# Side chains at the interface of a minibinder and an IS110-like transposase domain

The starting design is an 89-residue minibinder that sits against its target using its second strand, its third helix and the loops beside them. The target is a transposase IS110-like N-terminal domain-containing protein from Mycobacteriales. All structures and binding effects here are computed predictions, not experimental measurements.

Target sequence: MAWTLGIDVAVRAEHQATLARDGATVWRGRKFWTRPADLERLWADLDLPDPAELTVVVEPTRNAWIVLAEWFRRHGARVAMVPQIR

Starting design: SRARYRRYRRFVERAIEVLRERRRELRADPDSVPDLLERLAREFGVEAEIDYDPEQYNLEVRFAGASPEEQRLENALVLAAWLIVIFPQ

A model of the two together, with the target as the first chain:
């Protein structure tokens, strides 16, 4: 089974996440800040049996994504970046 | 240019050193990190936009007219500040 967490990275607002399993949306519109407590809460709410089955998909805009990417990698998830034109 | 890149790299290396040296003080007062980085940037003649959102604990560093190599320096500094101060290992 494959889990995907798509994160819409924000600058002056909460980030938004969408969770999918095997391509089907499980939930969407989950808001969170880059704060450690918010990230820990999001991780707990994912409640994944195996973090290695999770791919986190981020858009590499500004610097905000790099912290999120590293945080999820340290929790065992894979991180993929969506290319964008700059 | 190579000279500009080396100057910006030296700024980032020095900033990371200072973050490590003062990590205990900064962990107790993370809102002070932006001012520290701004002072260091001025010392090195680095044109940096330092944006800090206390609600997100989100630090952003943007060098004026950054090349791809310089953008990697921005990212390295932001990540280092996060790991050393905000979310230490």
């Amino acid at each position: 089974m494959a889990w995907t967490l798509g994160i819409d990275v924000a600058v002056r607002a909460e980030h938004q996440a969408t969770l999918a399993r095997d391509g089907a949306t499980v939930w969407r519109g989950r808001k969170f800040w880059t704060r450690p407590a918010d990230l820990e809460r999001l991780w707990a709410d994912l409640d994944l049996p195996d973090p290695a089955e999770l791919t986190v998909v981020v858009e590499p805009t500004r610097n905000a994504w790099i912290v999120l990417a590293e945080w999820f990698r340290r929790h065992g998830a894979r991180v993929a970046m969506v290319p964008q034109i700059r | 240019s190579r000279a500009r890149y080396r100057r910006y790299r030296r700024f980032v290396e020095r900033a990371i050193e200072v973050l490590r040296e003062r990590r205990r003080e900064l962990r107790a007062d993370p809102d002070s990190v932006p001012d520290l980085l701004e002072r260091l940037a001025r010392e090195f003649g680095v044109e940096a936009e330092i944006d800090y959102d206390p609600e997100q604990y989100n630090l952003e560093v943007r060098f004026a007219g950054a090349s791809p190599e310089e953008q990697r320096l921005e990212n390295a500094l932001v990540l280092a500040a996060w790991l050393i101060v905000i979310f230490p290992q």

Just before strand 2, binder E55 makes a backbone hydrogen bond to target R35, while binder Q56 hydrogen-bonds to the backbone of target A13 and rests on W33. In the strand, binder Y57 lies against target R35, and binder V61 makes a backbone hydrogen bond to target N63. The target's R62 forms a salt bridge with binder E60 but also lies near the binder's own R62.

On helix 3, binder N75 and V78 meet target N63, L79 lies against target E70, and W82 covers target T34 and V67. Beyond the helix, binder F87 rests on target P36 and W71.

## 1. W82→Q

What happens when W82→Q puts a polar amide in helix 3? Predicted affinity decreases. The tryptophan lays a broad ring against target T34 and V67, and glutamine probably cannot replace that nonpolar surface. The variant has no reliably modelled placement on the target, and the starting design remains the current lead.

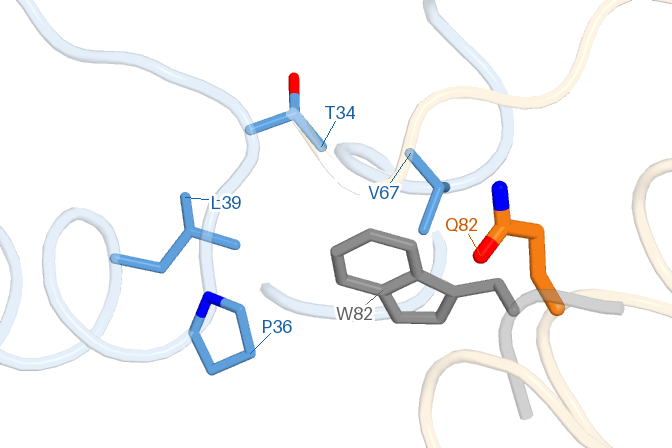
W82→Q, with the old side chain in gray, the new one in orange, and target T34, P36, L39 and V67 in blue. The close-ups each come from a single predicted structure, whose polar contacts are dashed; the text follows the consensus of the predictions, so the two can differ.

## 2. Q89→D

Does Q89→D, an acid at the binder's last residue, make a difference? Predicted binding is about the same. The glutamine only grazes target R74. Aspartate could in principle pair with that arginine, but the variant's position is too uncertain to tell, and the change is not kept.

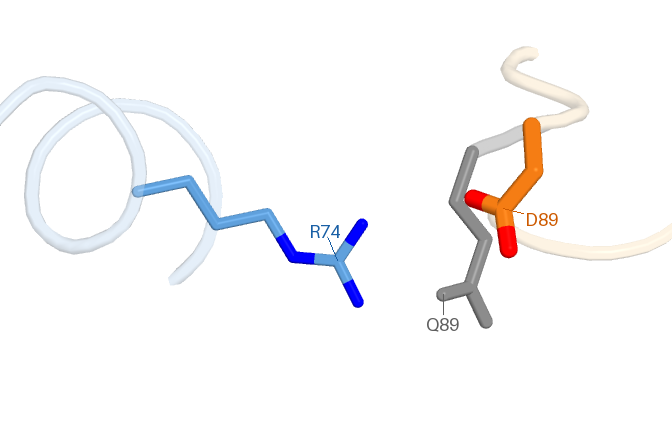
Q89→D beside target R74.

## 3. Q71→D and V78→T

How does helix 3 respond to Q71→D together with V78→T? The pair underperforms in silico. Binder Q71 has no lasting contact with the target, whereas V78 sits against target N63. Trading a valine methyl for a hydroxyl may spoil that fit, and aspartate tends to destabilize helices. With no dependable structure for this variant, neither change can be singled out.

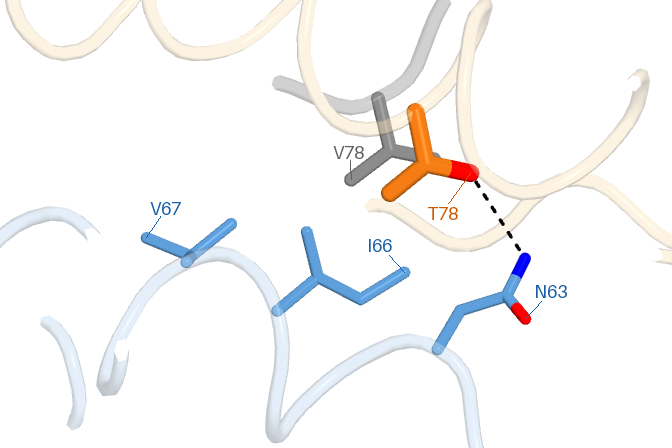
V78→T with target N63, I66 and V67.

## 4. E60→S

What if E60→S shortens a side chain on strand 2? The change is computed to be unfavorable. Serine has neither the charge nor the reach for glutamate's salt bridge to target R62. Losing that bridge is a plausible cause in this design, although the new complex cannot be modelled with confidence.

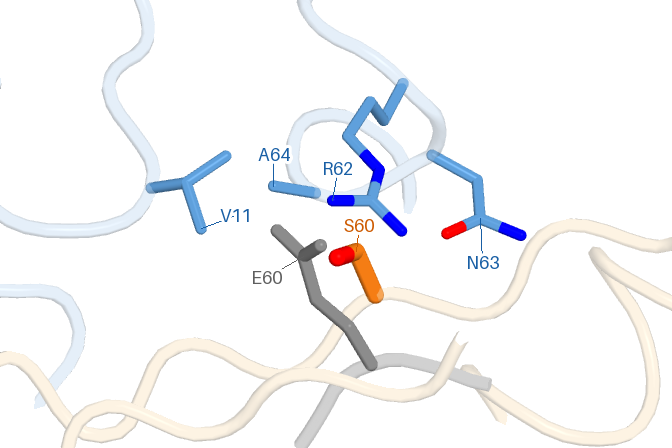
E60→S with target V11, R62, N63 and A64.

## 5. R62→M and F87→E

What comes of combining R62→M on strand 2 with F87→E in the terminal loop? The variant is predicted to improve binding and becomes the current lead, carrying both changes forward.

Methionine removes a positive charge from beside target R62 and touches that residue only lightly. Binder E87 gives up the phenylalanine's contact with target P36 and W71 for a salt bridge to target R74. Elsewhere, binder V78 now meets target I66, and binder P88 settles on target P36. Both reduced repulsion and the new charge pair could help, and this variant does not separate them.

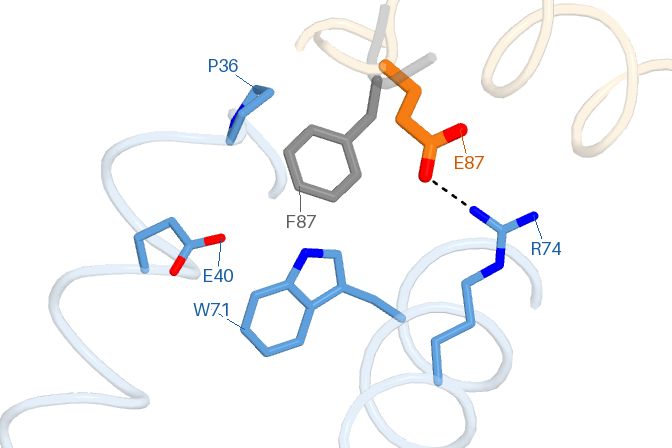
F87→E with target P36, E40, W71 and R74.

## 6. E60→L

How does the new lead take E60→L, a nonpolar change on strand 2? Predicted affinity holds roughly level, and the lead stands. By now binder E60 only brushes target V11, R62 and N63, so there is no salt bridge to lose. Leucine is similarly loose against target V11, R12 and N63. Binder I86 slips off target P36 at no evident cost.

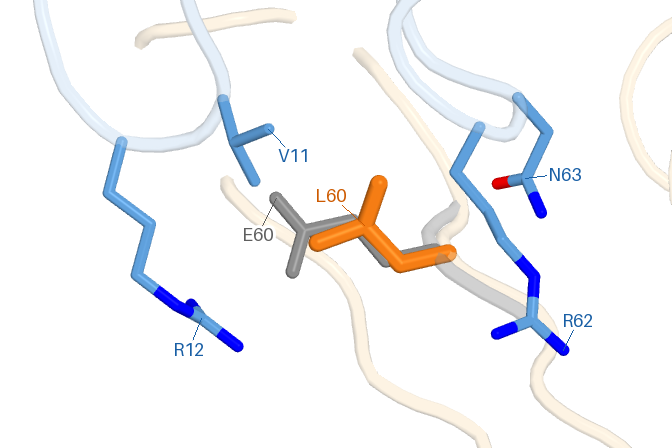
E60→L with target V11, R12, R62 and N63.

## 7. E55→M

Does E55→M, in the loop before strand 2, shift the balance? It is computed to be neutral and is not kept. Both residues lie against target W33, which suggests that this contact does not depend on charge. Binder I86 again loses touch with target P36.

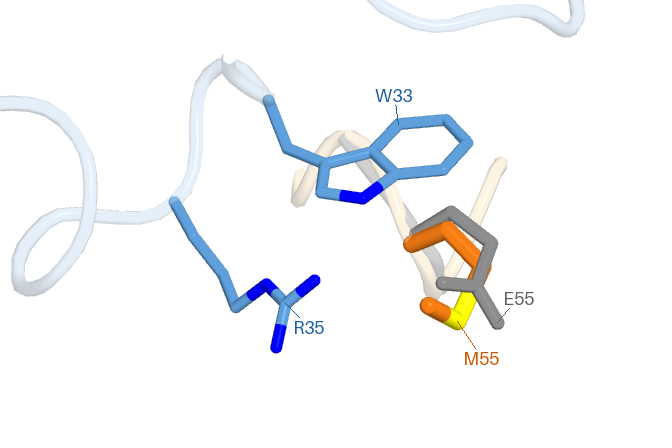
E55→M near target W33 and R35.

## 8. P88→V

What follows when P88→V removes a rigid ring from the terminal loop? The variant performs about as well in silico as the current lead, which stays. Proline rests on target P36, while valine finds no stable partner, and binder I86 also leaves P36. These peripheral contacts seem to contribute little.

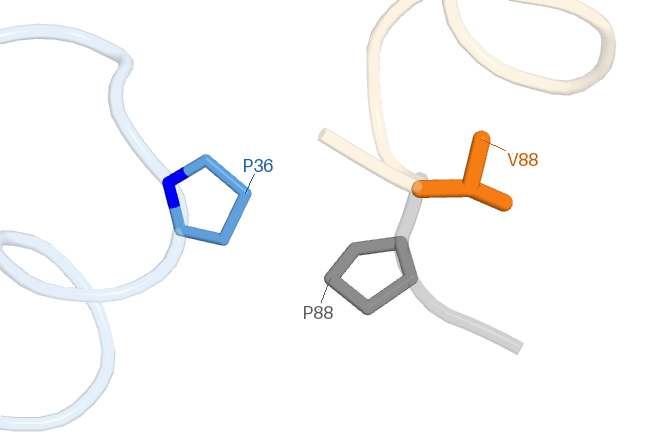
P88→V near target P36.

## 9. E87→Q

Suppose E87→Q turns the terminal loop's acid into an amide: what then? The change is predicted to impair binding. The salt bridge to target R74 disappears, glutamine makes no lasting contact, and binder I86 parts from target P36. Since the two side chains are nearly the same size, charge is the likely difference.

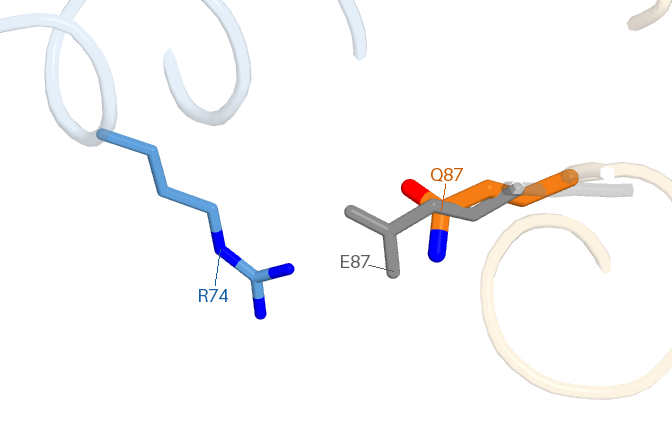
E87→Q beside target R74.

## 10. E87→V

And what of E87→V, a small branched side chain in the same place? Predicted affinity decreases. Valine cannot form a salt bridge with target R74, which fits the glutamine result, though where this variant sits is uncertain. The current lead keeps E87.

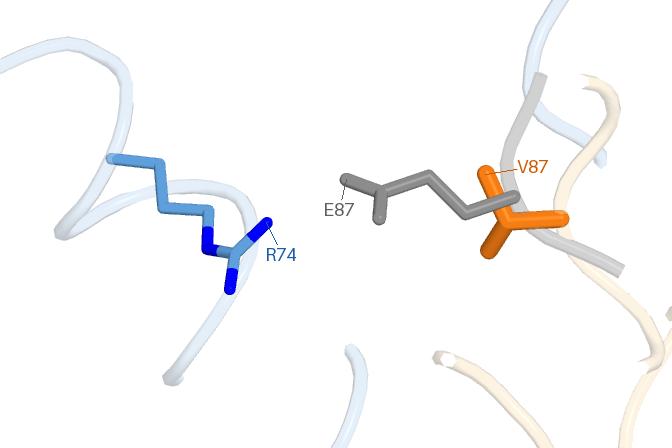
E87→V with target R74.

## 11. Y57→Q

What does Y57→Q do, replacing an aromatic ring on strand 2 with an amide? Predicted affinity increases sharply, and this variant becomes the current lead. Tyrosine and glutamine both lie against target R35 and P36, so these contacts do not explain the gain. A slimmer, more flexible side chain might let the neighboring loop seat more closely, but that is conjecture.

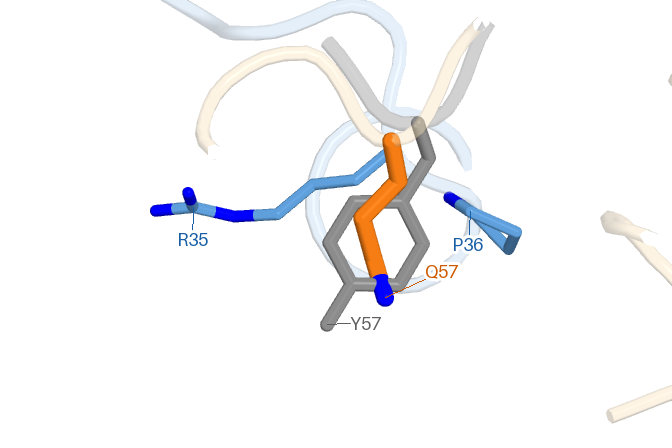
Y57→Q with target R35 and P36.

## 12. L59→Y

Farther along strand 2, how does the added bulk of L59→Y fare? It outperforms the current lead in silico and is carried forward. Either residue only skims target N63. Elsewhere, binder L79 gains contact with target V67, while binder E60 loses a salt bridge that it made to target R12 in the previous lead. The benefit may be indirect, perhaps through how the strand and helix sit together.

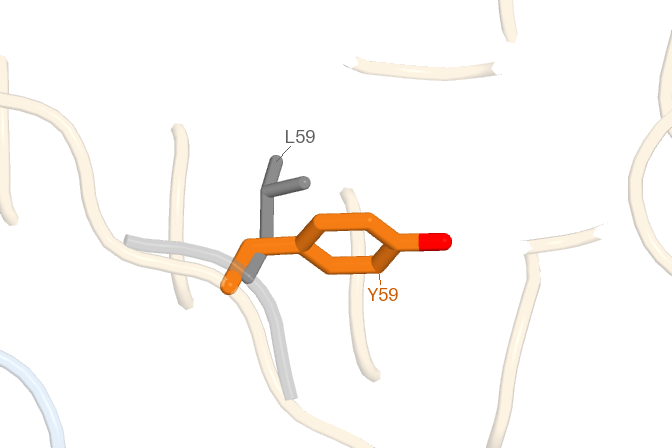
L59→Y, with no target residue near enough to be drawn.

## 13. R23→Q and E60→S

What if R23→Q on helix 1 accompanies E60→S on strand 2? Predicted binding is essentially unchanged, and neither change is kept. Binder position 23 has no steady partner on the target in either form. Binder E60 lightly touches target V11, R12 and N63, and serine brushes only N63. Binder N75 also loses its hydrogen bond to target N63.

The same E60→S change was computed to be unfavorable in the starting design. There it removed a salt bridge, which this lead lacks, so the glutamate's value appears to depend on its setting.

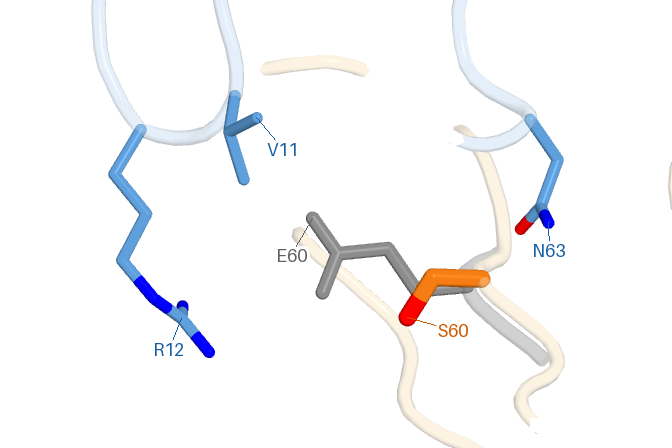
E60→S with target V11, R12 and N63.

## 14. Q56→W and E87→Q

How do changes in separate loops, Q56→W and E87→Q, play out together? They are computed to be strongly unfavorable. In the current lead, binder Q56 hydrogen-bonds to the target backbone at A13 and T34 and to the side chains of H15 and T34, while nestling against W33 and T34.

Tryptophan lies on target V11, R12 and W33, but of the hydrogen bonds here only the main-chain link to target R35 survives. The salt bridge to target R74 also goes, as does binder L79's contact with target V67. Both changes probably contribute.

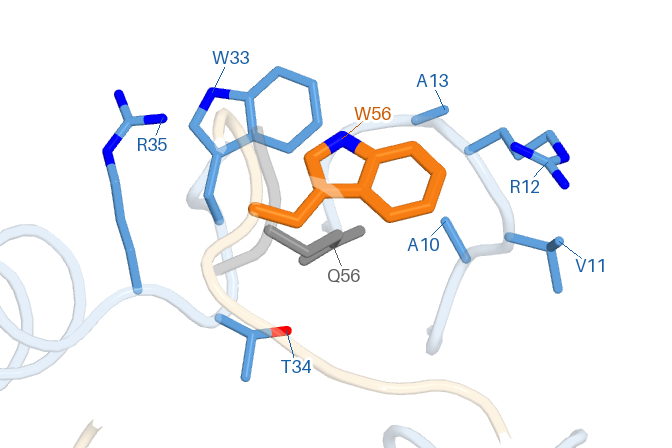
Q56→W with target V11, R12, A13, W33, T34 and R35.

## 15. Q56→M

What about Q56→M alone, a nonpolar side chain of similar length? Predicted affinity decreases steeply. Methionine keeps the contact with target W33 and the main-chain bond to target R35, but loses the hydrogen bonds to target A13, H15 and T34. With size roughly preserved, the site appears to need the amide's ability to donate and accept hydrogen bonds.

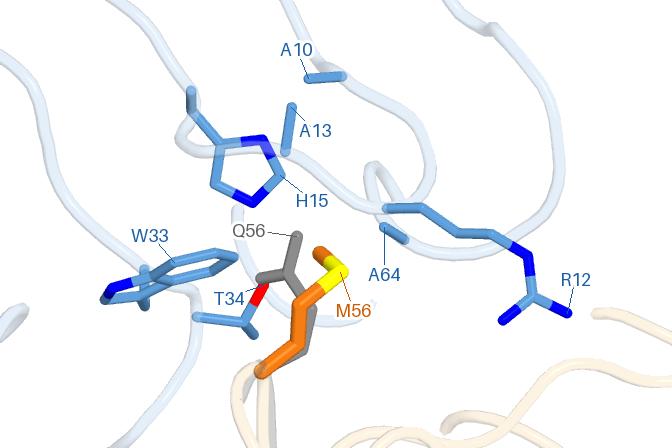
Q56→M with target A13, H15, W33 and T34.

## 16. E87→D

Does it matter if E87→D shortens the terminal loop's acid by a carbon? The variant matches the current lead in silico, and glutamate stays. Aspartate still forms the salt bridge with target R74. Set beside glutamine and valine, this suggests that negative charge matters more here than exact reach.

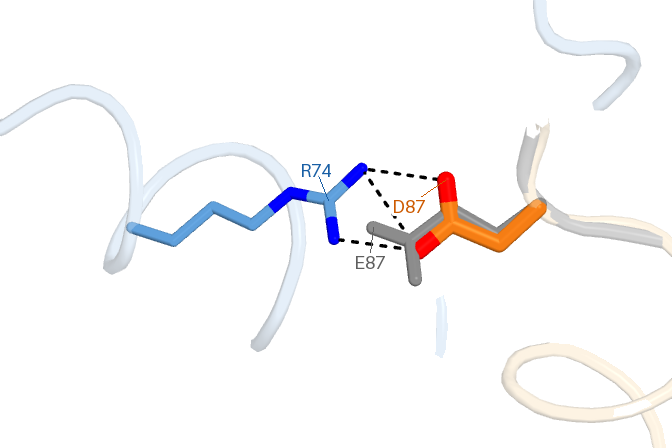
E87→D beside target R74.

## 17. W82→A and I86→V

What results when W82→A and I86→V put smaller side chains on helix 3? The variant underperforms in silico by a wide margin. Binder W82 spans target P36, V67 and W71, whereas alanine reaches only V67, and binder L79 loses its own contact with V67. Valine at binder position 86 still meets target P36, as isoleucine does. The missing ring is the likelier cause, in line with W82→Q, though the two changes are not separated here.

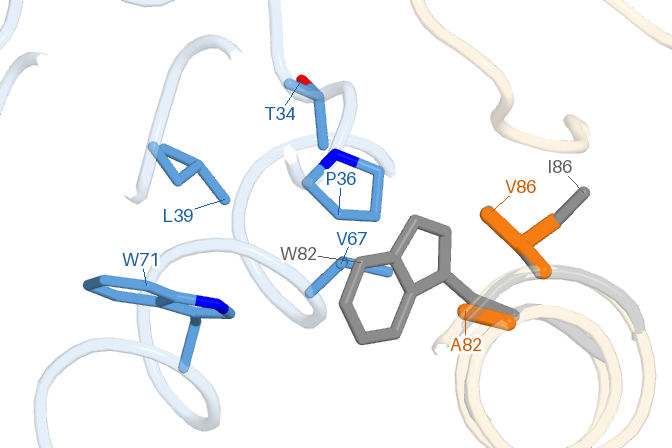
W82→A and I86→V with target T34, P36, L39, V67 and W71.

## 18. E55→A and L79→R

Where does E55→A in the loop, paired with L79→R on helix 3, leave the design? The pair is predicted to impair binding. Alanine preserves the contact with target W33 and the backbone hydrogen bond to target R35. Leucine lies across target I66, V67 and E70, while arginine keeps only E70 and adds a salt bridge to it.

Binder N58 gains contact with target V67, but binder W82 comes away from target P36. The new charge pair may not repay the lost nonpolar packing, although a cost from E55→A cannot be excluded.

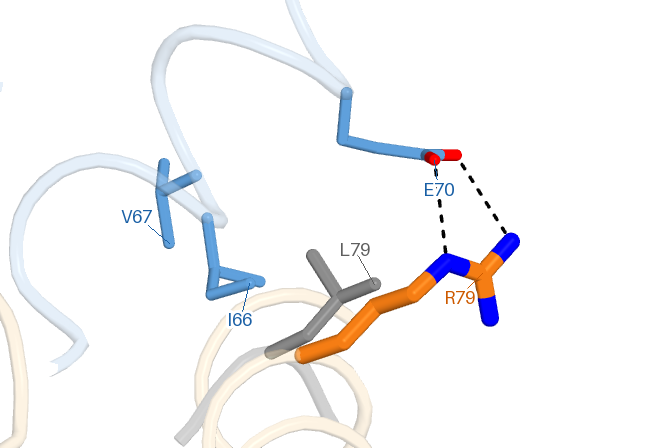
L79→R with target I66, V67 and E70.

## 19. Q56→W and P88→M

How does Q56→W behave alongside P88→M in the terminal loop? Predicted affinity decreases greatly. Tryptophan retains only the contact with target W33, and all of this position's hydrogen bonds vanish, even the main-chain one to target R35. Methionine does not replace proline's contact with target P36. Binder Q57 also leaves P36, and binder L79 leaves target V67. Because P88→V was tolerated and Q56→M was not, position 56 is the more probable cause.

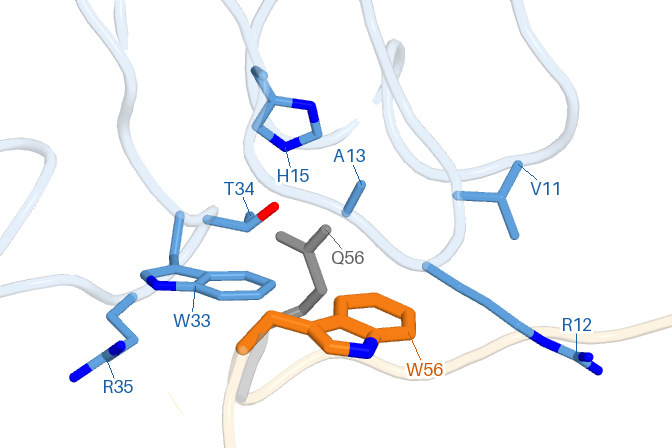
Q56→W with target A13, H15, W33, T34 and R35.

## The best design and what this target wants

Variant 12 is the best overall, and its predicted binding is far better than that of the starting design. It carries Y57→Q, L59→Y, R62→M and F87→E, and its interface is modelled with confidence.

Final design: SRARYRRYRRFVERAIEVLRERRRELRADPDSVPDLLERLAREFGVEAEIDYDPEQQNYEVMFAGASPEEQRLENALVLAAWLIVIEPQ

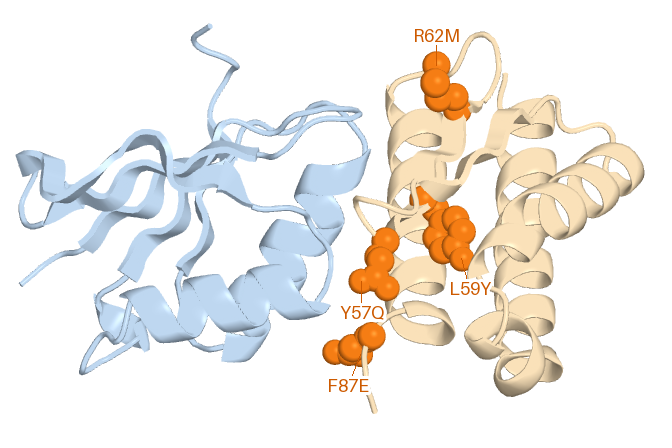
The final complex, with the target in pale blue, the binder in pale orange, and side chains that differ from the start as orange spheres.

So what does this target want? The predictions favor a glutamine at binder position 56, hydrogen-bonded to target A13, H15 and T34. They favor a nonpolar face on helix 3, with a large aromatic W82 over target P36, V67 and W71, and with V78 and L79 along target N63, I66, V67 and E70. At binder position 87 they favor an acid, either glutamate or aspartate, facing target R74.

Along strand 2 and its preceding loop, backbone hydrogen bonds hold the binder to target R35 and N63. Here the predictions prefer glutamine to tyrosine at 57 and tyrosine to leucine at 59, for reasons the contacts leave open. An uncharged residue at binder position 62 may also help, though it is never tested alone. Binder positions 55, 88 and 89 tolerate the single changes tried, as does 60 when it makes no salt bridge.

The predictions argue against trading the amide at 56 for a hydrophobic side chain, shrinking the ring at 82 or removing the charge at 87. More tentatively, they disfavor polar or charged side chains at 78 and 79, even one that gains a salt bridge.